# A nanobody against an actinomycete phosphoglycerate mutase

An aspartate in an acidic loop marked this site on the target, a putative phosphoglycerate mutase from Actinomycetes. The starting nanobody laid its CDR3 loop against that residue, while CDR1 and CDR2 reached nearby nonpolar and polar patches. All structures and binding effects described here were predicted, and none were measured.

Target sequence: MGTLILVRHAQAEDHETSDPALSDEGRRQAALLGSRLTNSSASAILHGSRRRARQTAEVVAELLHVPLQQTTLLEDRTPFPSLERWDDYPPHRWGFLKGTPEAERDINGEALAEAWRELTARSRDSTLIAVTHAFVVGSFVSHALDAPSDAWMKLPIANTSITELQYSSGEWSAMTVNDTHHLDSL

Starting nanobody: QLQLVESGGGLVQAGGSLRLSCTASGFGYRMGWFRQGPGKEREFVASIEWMSGNTYYADSVKGRFTISRDNAKNTLYLQMNSLKSEDTAVYYCATKEGRGTTTRRPEVYDYWGKGTRVTVSS

The predicted pose of the binder on its target:
């Protein structure tokens, strides 16, 4: 049995730098997240390259005392339709899609699909924590459930939310999605 | 073309409450409320990340105002409690389609409503 614990990074500073650090609130969120994860039995914490993801992962790693590893599998990516695939999305979503930064556009979700395959291969018989971004989490849930191409847009994923996917008997199950119980004291 | 329509403004006594609404044909990545008092620059009040529901507030309104949304009705709300005379302003709903690190500056928001007036009397 394997477990993949998906985490959206904590709240970042809201100012003009291109890759801001965690805000004071974000650091409080990350500390609460780490306290909640102390009994997870995770073998490693993976994260993307953005400061907000790395710093969230660092706070959790200090509390869990497990290895920390940066990976391109967890970069900030957003599924984006090729010209012939726009009808996979309802028209009221198109304004949002058009606002996706070019650097984050994953044409037809192909990079996210590869990341899902590689990440799940590593977590089939162990527990991994993956600190990443909202639409990456949504995409991985969609893959776990064999959901339609636009399903990631229907998954609200909050800062430091926990999404737990379990592998058992040849299939993935979503045990929880977007759980923020650790933030209830805030 | 995206249209934003505010409502719910009016005259209210200090200490009172108002609830503003903003309806739209669609929303971008982030929705926000801004306000402009007489002779002042437009200033940030609150924003919500549309999909996740994560919220952000200006220090001057924190604890008194609550931003929320109803995805099914394409409606953004601002619940304003414990109103003060300095809250008197025209309140604007805005949406930011692109993601970015700066979310408190009016110039990064792509679409704006025409505003709704809130007057807080002492």
């Amino acid at each position: 049995m394997g477990t993949l614990i998906l985490v959206r990074h904590a709240q970042a500073e809201d100012h003009e730098t291109s890759d801001p650090a965690l805000s004071d609130e974000g650091r409080r969120q990350a500390a609460l997240l780490g306290s909640r994860l102390t009994n997870s039995s995770a073998s490693a914490i993976l994260h993307g390259s953005r400061r907000r993801a790395r710093q969230t992962a660092e706070v959790v790693a200090e509390l869990l005392h497990v290895p920390l590893q940066q990976t391109t599998l967890l970069e900030d990516r957003t599924p984006f339709p090729s010209l012939e695939r726009w009808d996979d999305y309802p028209p009221h979503r198109w304004g949002f899609l058009k606002g996706t930064p070019e650097a984050e556009r994953d044409i037809n979700g192909e990079a996210l699909a590869e990341a899902w395959r590689e990440l799940t291969a590593r977590s089939r018989d162990s527990t991994l924590i993956a600190v990443t971004h909202a639409f990456v989490v949504g995409s991985f849930v969609s893959h776990a459930l064999d959901a339609p191409s636009d399903a990631w847009m229907k998954l609200p994923i909050a800062n430091t939310s926990i999404t737990e996917l379990q592998y058992s008997s040849g299939e993935w199950s979503a045990m929880t999605v977007n759980d923020t119980h650790h933030l209830d004291s805030l | 073309q995206l249209q934003l329509v505010e409502s719910g403004g009016g005259l209210v006594q200090a200490g009172g409450s108002l609830r503003l609404s903003c309806t739209a044909s669609g929303f971008g990545y982030r929705m926000g409320w801004f306000r402009q008092g007489p002779g002042k620059e437009r200033e940030f009040v609150a924003s919500i990340e549309w999909m996740s529901g994560n919220t952000y507030y200006a220090d001057s309104v924190k604890g008194r105002f609550t931003i929320s949304r109803d995805n099914a009705k394409n409606t953004l709300y601002l619940q304003m409690n414990s109103l003060k005379s300095e809250d008197t302003a025209v309140y604007y709903c805005a949406t930011k389609e692109g993601r970015g690190t700066t979310t408190r500056r009016p110039e990064v928001y792509d679409y704006w409503g025409k505003g709704t007036r809130v007057t807080v009397s002492s």

Numbering is sequential along each chain and follows no antibody scheme. Each round mutated the parent, meaning the best nanobody so far, and was compared with it.

## The nonpolar patch and the CDR3 arginines

In round 1, G28E+M51I ranked worse than the parent. Binder G28 had grazed target F96, and binder M51 had rested on target M153. The mutant could not be placed with confidence, so its contacts were unknown. Either a charge beside an aromatic ring or a branched replacement for flexible methionine could have been responsible.

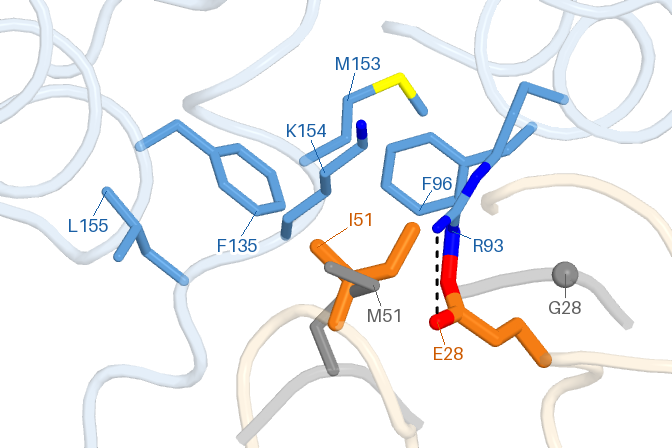
G28E+M51I near target F96, F135 and M153, with old side chains in gray, new ones in orange and target residues in blue. The close-ups each come from a single predicted structure, whose polar contacts are dashed; the discussion ignores those that don't recur across predictions.

R99F, in round 2, was predicted to destabilize the complex. The arginine had formed salt bridges with target D76 and E104, hydrogen-bonded to T78 and lain against P101 and F135. No reliable pose emerged with phenylalanine, which presumably left those acids without a partner.

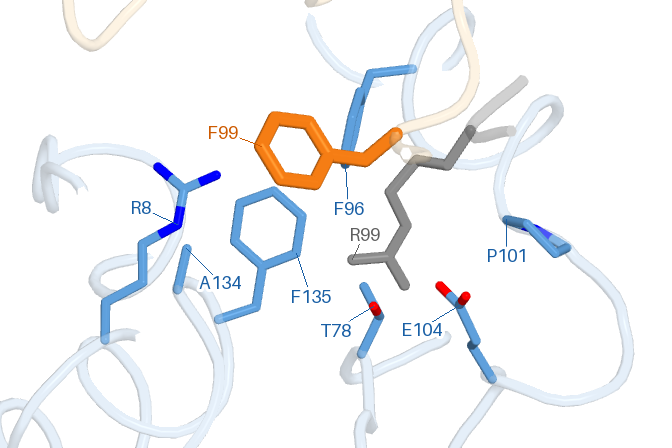
R99F among target T78, P101, E104 and F135.

Round 3 tried R105Y, and the modelled interaction got weaker. Binder R105 had lain along target E16 and paired with its charge. Tyrosine cannot make that salt bridge, which may explain why the mutant's position was uncertain.

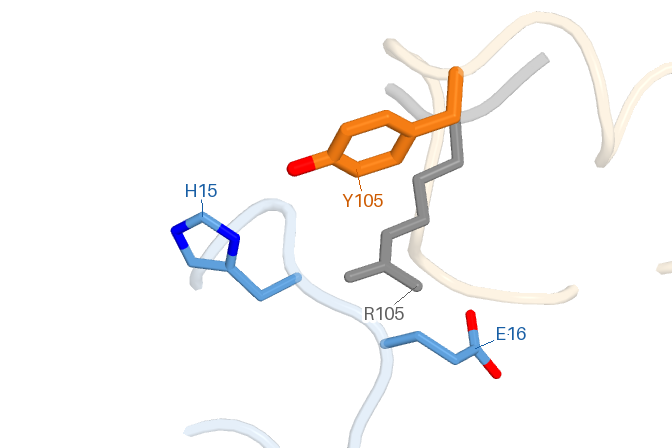
R105Y beside target H15 and E16.

## The acidic loop

T103V ranked far better in round 4 and became the parent. Threonine had hydrogen-bonded to target D14 through both backbone and side chain, whereas valine simply rested against it. Elsewhere, binder M51 reached target P156, binder N54 bonded to the backbone of target N159, and the backbone of binder T55 bonded to target Q11, while binder R99 left target P101. Exchanging a hydroxyl for a methyl may have let the nanobody settle in a way that suited CDR2.

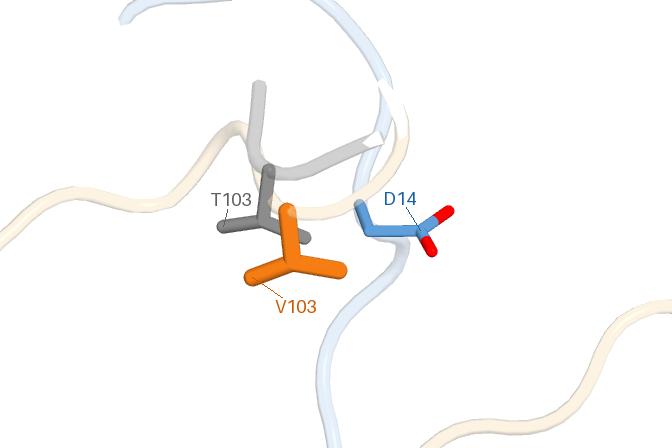
T103V beside target D14.

With R104H+R105L in round 5, the nanobody was much less likely to bind, by the model. The arginines had formed salt bridges with target D14 and E16, respectively. Histidine hydrogen-bonded to D14 and leucine leaned on E16, but both ion pairs were gone, a likely cost against so acidic a loop. Binder M51 also slipped from target P156 back to M153.

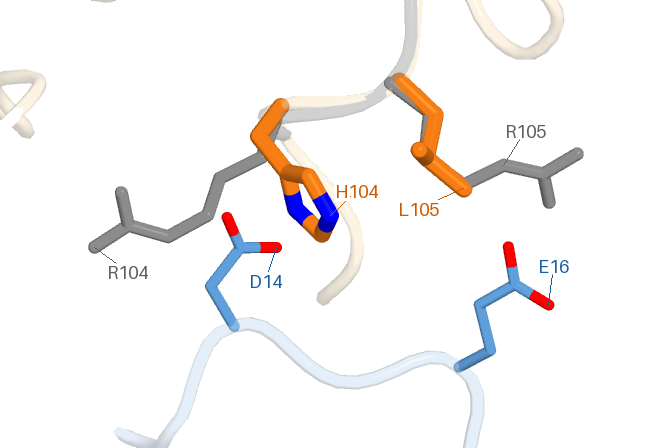
R104H+R105L opposite target D14 and E16.

Round 6, T101R+R104N, ranked far worse. In the parent, T101 had bonded to the backbone of target T17 and touched P20, while binder R104 paired with target D14. The mutant had no dependable pose. Crowding by the long arginine, loss of the salt bridge, or both could have contributed.

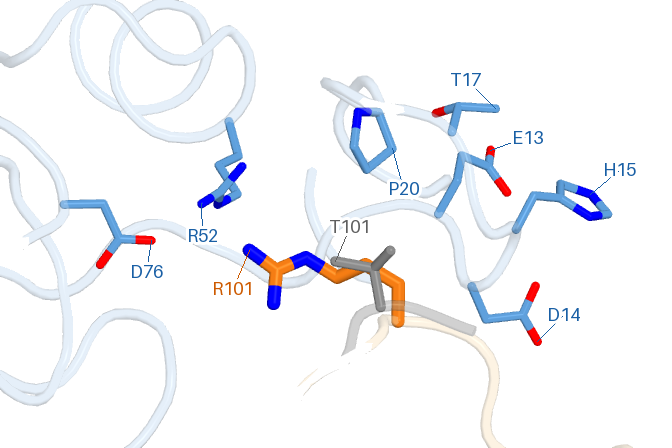
T101R near target D14, H15, T17 and P20.

## The aromatic patch and its neighbours

Y29R+E49D made the modelled interaction much weaker in round 7. Binder Y29 had nestled against target F96 and F135, and binder E49 had formed a salt bridge with target R8. The mutant's placement was unresolved. Arginine probably suited the phenylalanines poorly, and the shorter aspartate may have fallen short of R8.

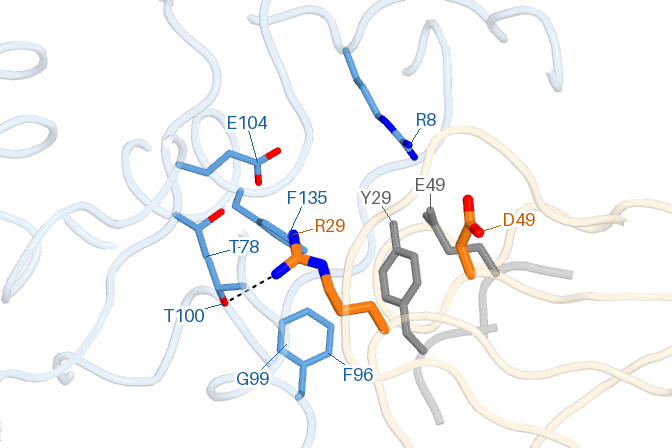
Y29R+E49D with target R8, F96 and F135.

Round 8 combined M51I+T102K and ranked worse. Binder M51 had lain on target K154 and P156, but isoleucine sat against F96, F135 and M153. Binder T102 had hydrogen-bonded to target E16; lysine lay against it without a salt bridge and bonded through its backbone to target D14. Binder S52 gained a bond to target R8, but binder T55 and Y56 lost theirs to target Q11 and A12, suggesting a less favorable seat for CDR2.

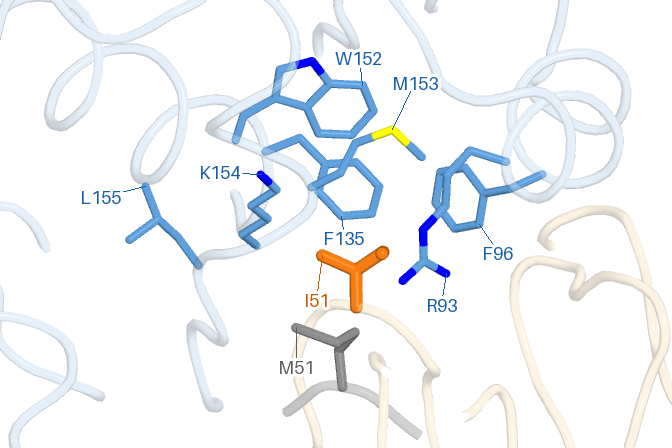
M51I among target F96, F135, M153 and K154.

M51F alone, in round 9, was predicted to destabilize the complex greatly. The ring lay against target F96 and M153 instead of K154 and P156. Binder T55 again lost its bond to target Q11, and binder Y56 left target D14. Being nonpolar was evidently not enough here, and methionine's slender, flexible shape seemed to matter.

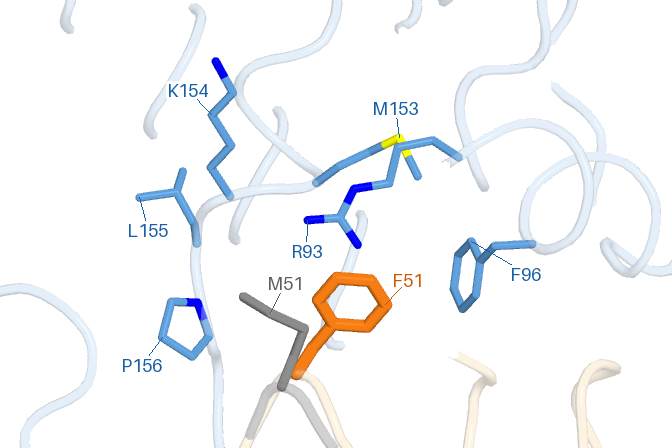
M51F near target F96, M153, K154 and P156.

## CDR3 between the acidic patches

R99K+R104L, in round 10, was predicted to stabilize the complex, and both mutations were carried forward. Lysine kept the salt bridges to target D76 and E104, although it gave up T78 and F135 and approached the like charge of target R52. Leucine stayed against target D14 without the former ion pair. Binder T102 and the V103 backbone gained hydrogen bonds to that aspartate, perhaps compensating, while binder T101 left target P20. Neither mutation could be credited alone.

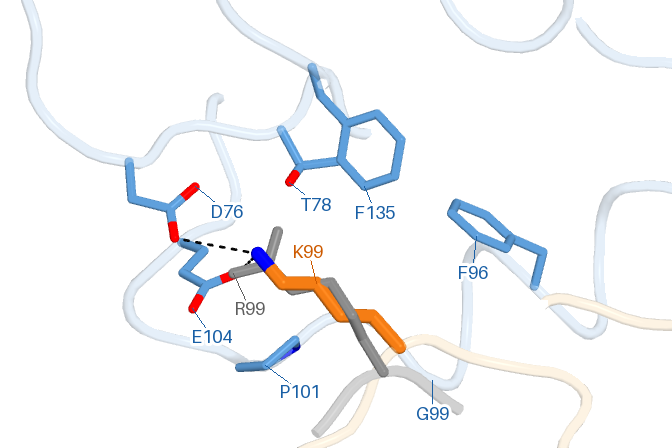
R99K with target D76, T78, E104 and F135.

In round 11, G100T+R105G weakened the modelled interaction. Binder G100 had skimmed target G99 and P101, and binder R105 had paired with target E16. Neither replacement made a lasting contact, and binder T102 and V103 lost their bonds to target D14. Binder E107 now sat close to target E16, so removing the arginine may also have exposed a repulsion.

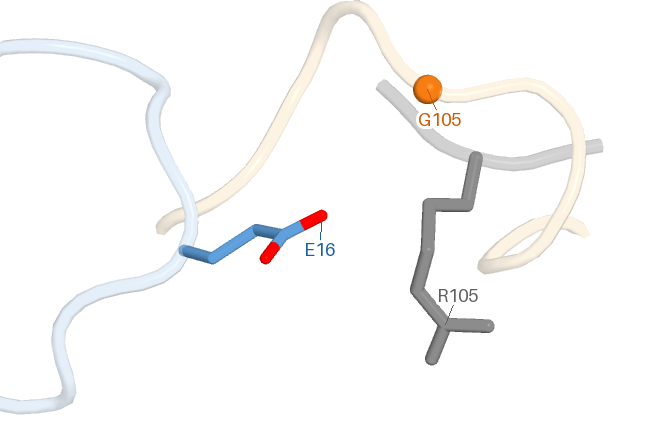
R105G beside target E16.

T101A ranked worse in round 12. Threonine had only brushed target D14 and H15, and alanine brushed H15 alone. Such faint contacts did not explain the result.

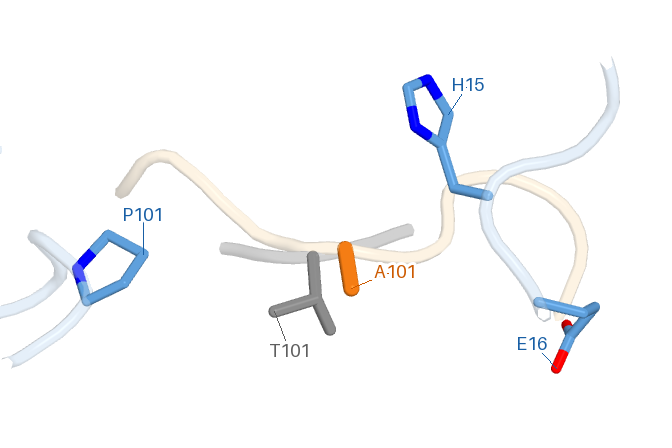
T101A near target H15, E16 and P101.

Round 13 introduced G100I+R105F, which the model made far less likely to bind. Neither new side chain engaged the target steadily. As in round 11, the salt bridge to target E16 and the hydrogen bonds from binder T102 and V103 to target D14 disappeared. CDR3 may have needed glycine's backbone freedom, arginine's charge, or both.

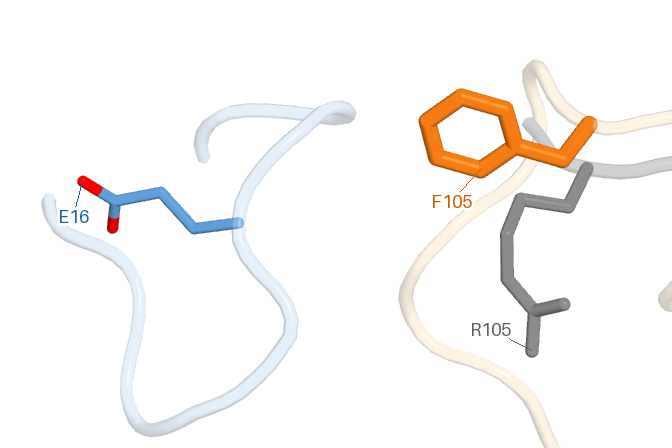
R105F beside target E16.

## The CDR1 and CDR2 face

The modelled interaction got stronger with R30I+N54S in round 14, and this design became the parent. Binder position 30 had no persistent target contact before or after. At position 54, serine kept the hydrogen bonds to the backbone and side chain of target N159 but shed asparagine's packing against A158 and N159. Binder Y56 traded its bond to the target A12 backbone for bonds to E13 and the D14 backbone. The smaller serine may have allowed that shift, though an indirect effect of R30I remained possible.

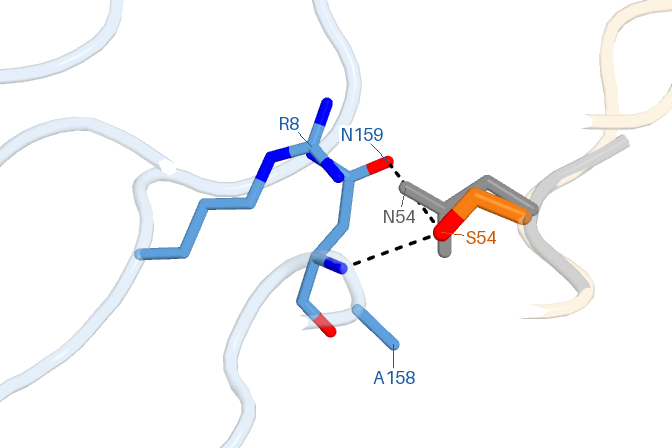
N54S with target R8, A158 and N159.

Y29D+E49P ranked far worse in round 15. The mutations removed the ring that met target F96 and F135 and the acid that paired with target R8, and no trustworthy pose remained. Aspartate is costly to bury against phenylalanines, and proline may have distorted the strand leading into CDR2.

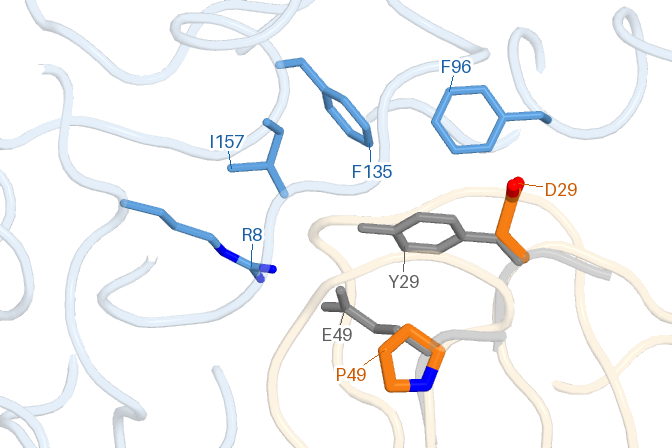
Y29D+E49P laid onto the parent's pose, near target R8, F96 and F135.

In round 16, Y29M+T101H was predicted to destabilize the complex substantially. Methionine still touched target F96 and F135, though perhaps less snugly than a flat ring. Histidine lost threonine's contact with target P101 and only grazed D14, T17 and E104. Binder M51 also left target K154, and binder Y56 let go of target E13. The effects of the two mutations could not be separated.

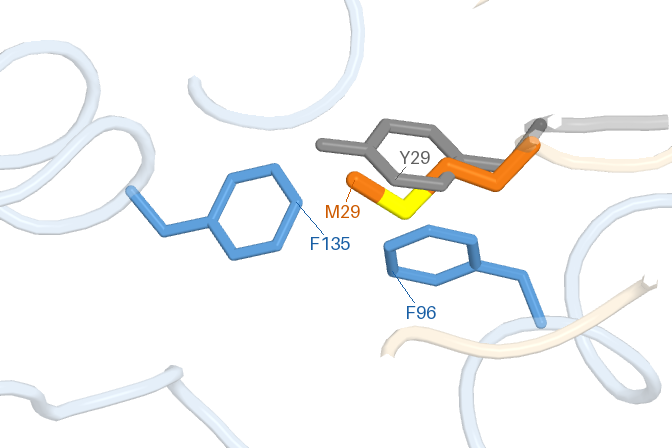
Y29M against target F96 and F135.

## The whole interface

The best design came from round 14. It carried R30I+N54S+R99K+T103V+R104L, ranked far better than the start and had a confidently predicted interface.

Final nanobody: QLQLVESGGGLVQAGGSLRLSCTASGFGYIMGWFRQGPGKEREFVASIEWMSGSTYYADSVKGRFTISRDNAKNTLYLQMNSLKSEDTAVYYCATKEGKGTTVLRPEVYDYWGKGTRVTVSS

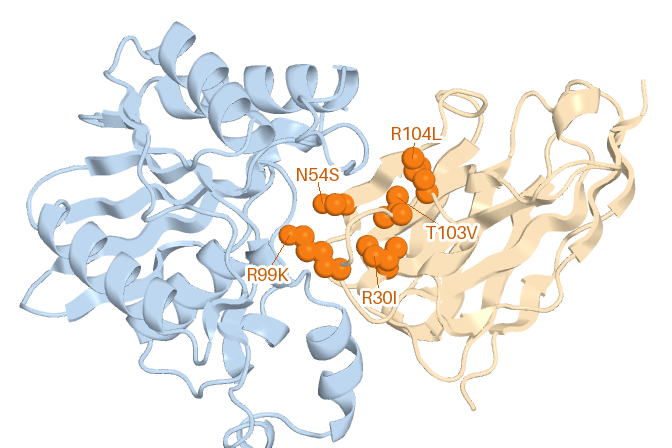
The final complex, with the target in pale blue, the binder in pale orange and side chains that differ from the start as orange spheres.

In CDR3, the predictions favored a positive side chain at binder position 99, facing target D76 and E104. Around target D14, they favored nonpolar V103 and accepted L104, with hydrogen bonds supplied by binder T102 and the V103 backbone. They also favored keeping binder G100, T101 and R105, although G100 was never changed alone and the R105 salt bridge to target E16 was not among the final contacts.

On the other face, the preferred binder kept aromatic Y29 against target F96 and F135 and acidic E49 against target R8, both tested only in double mutants. It placed flexible M51 on target K154 and P156, small polar S54 at target N159, and T55 and Y56 along the target loop from Q11 to D14.

By these predictions, the changes to avoid were branched or aromatic side chains at binder position 51, loss of the positive charge at 99 or 105 and, less certainly, added bulk at 100 or 101 and replacement of Y29 or E49.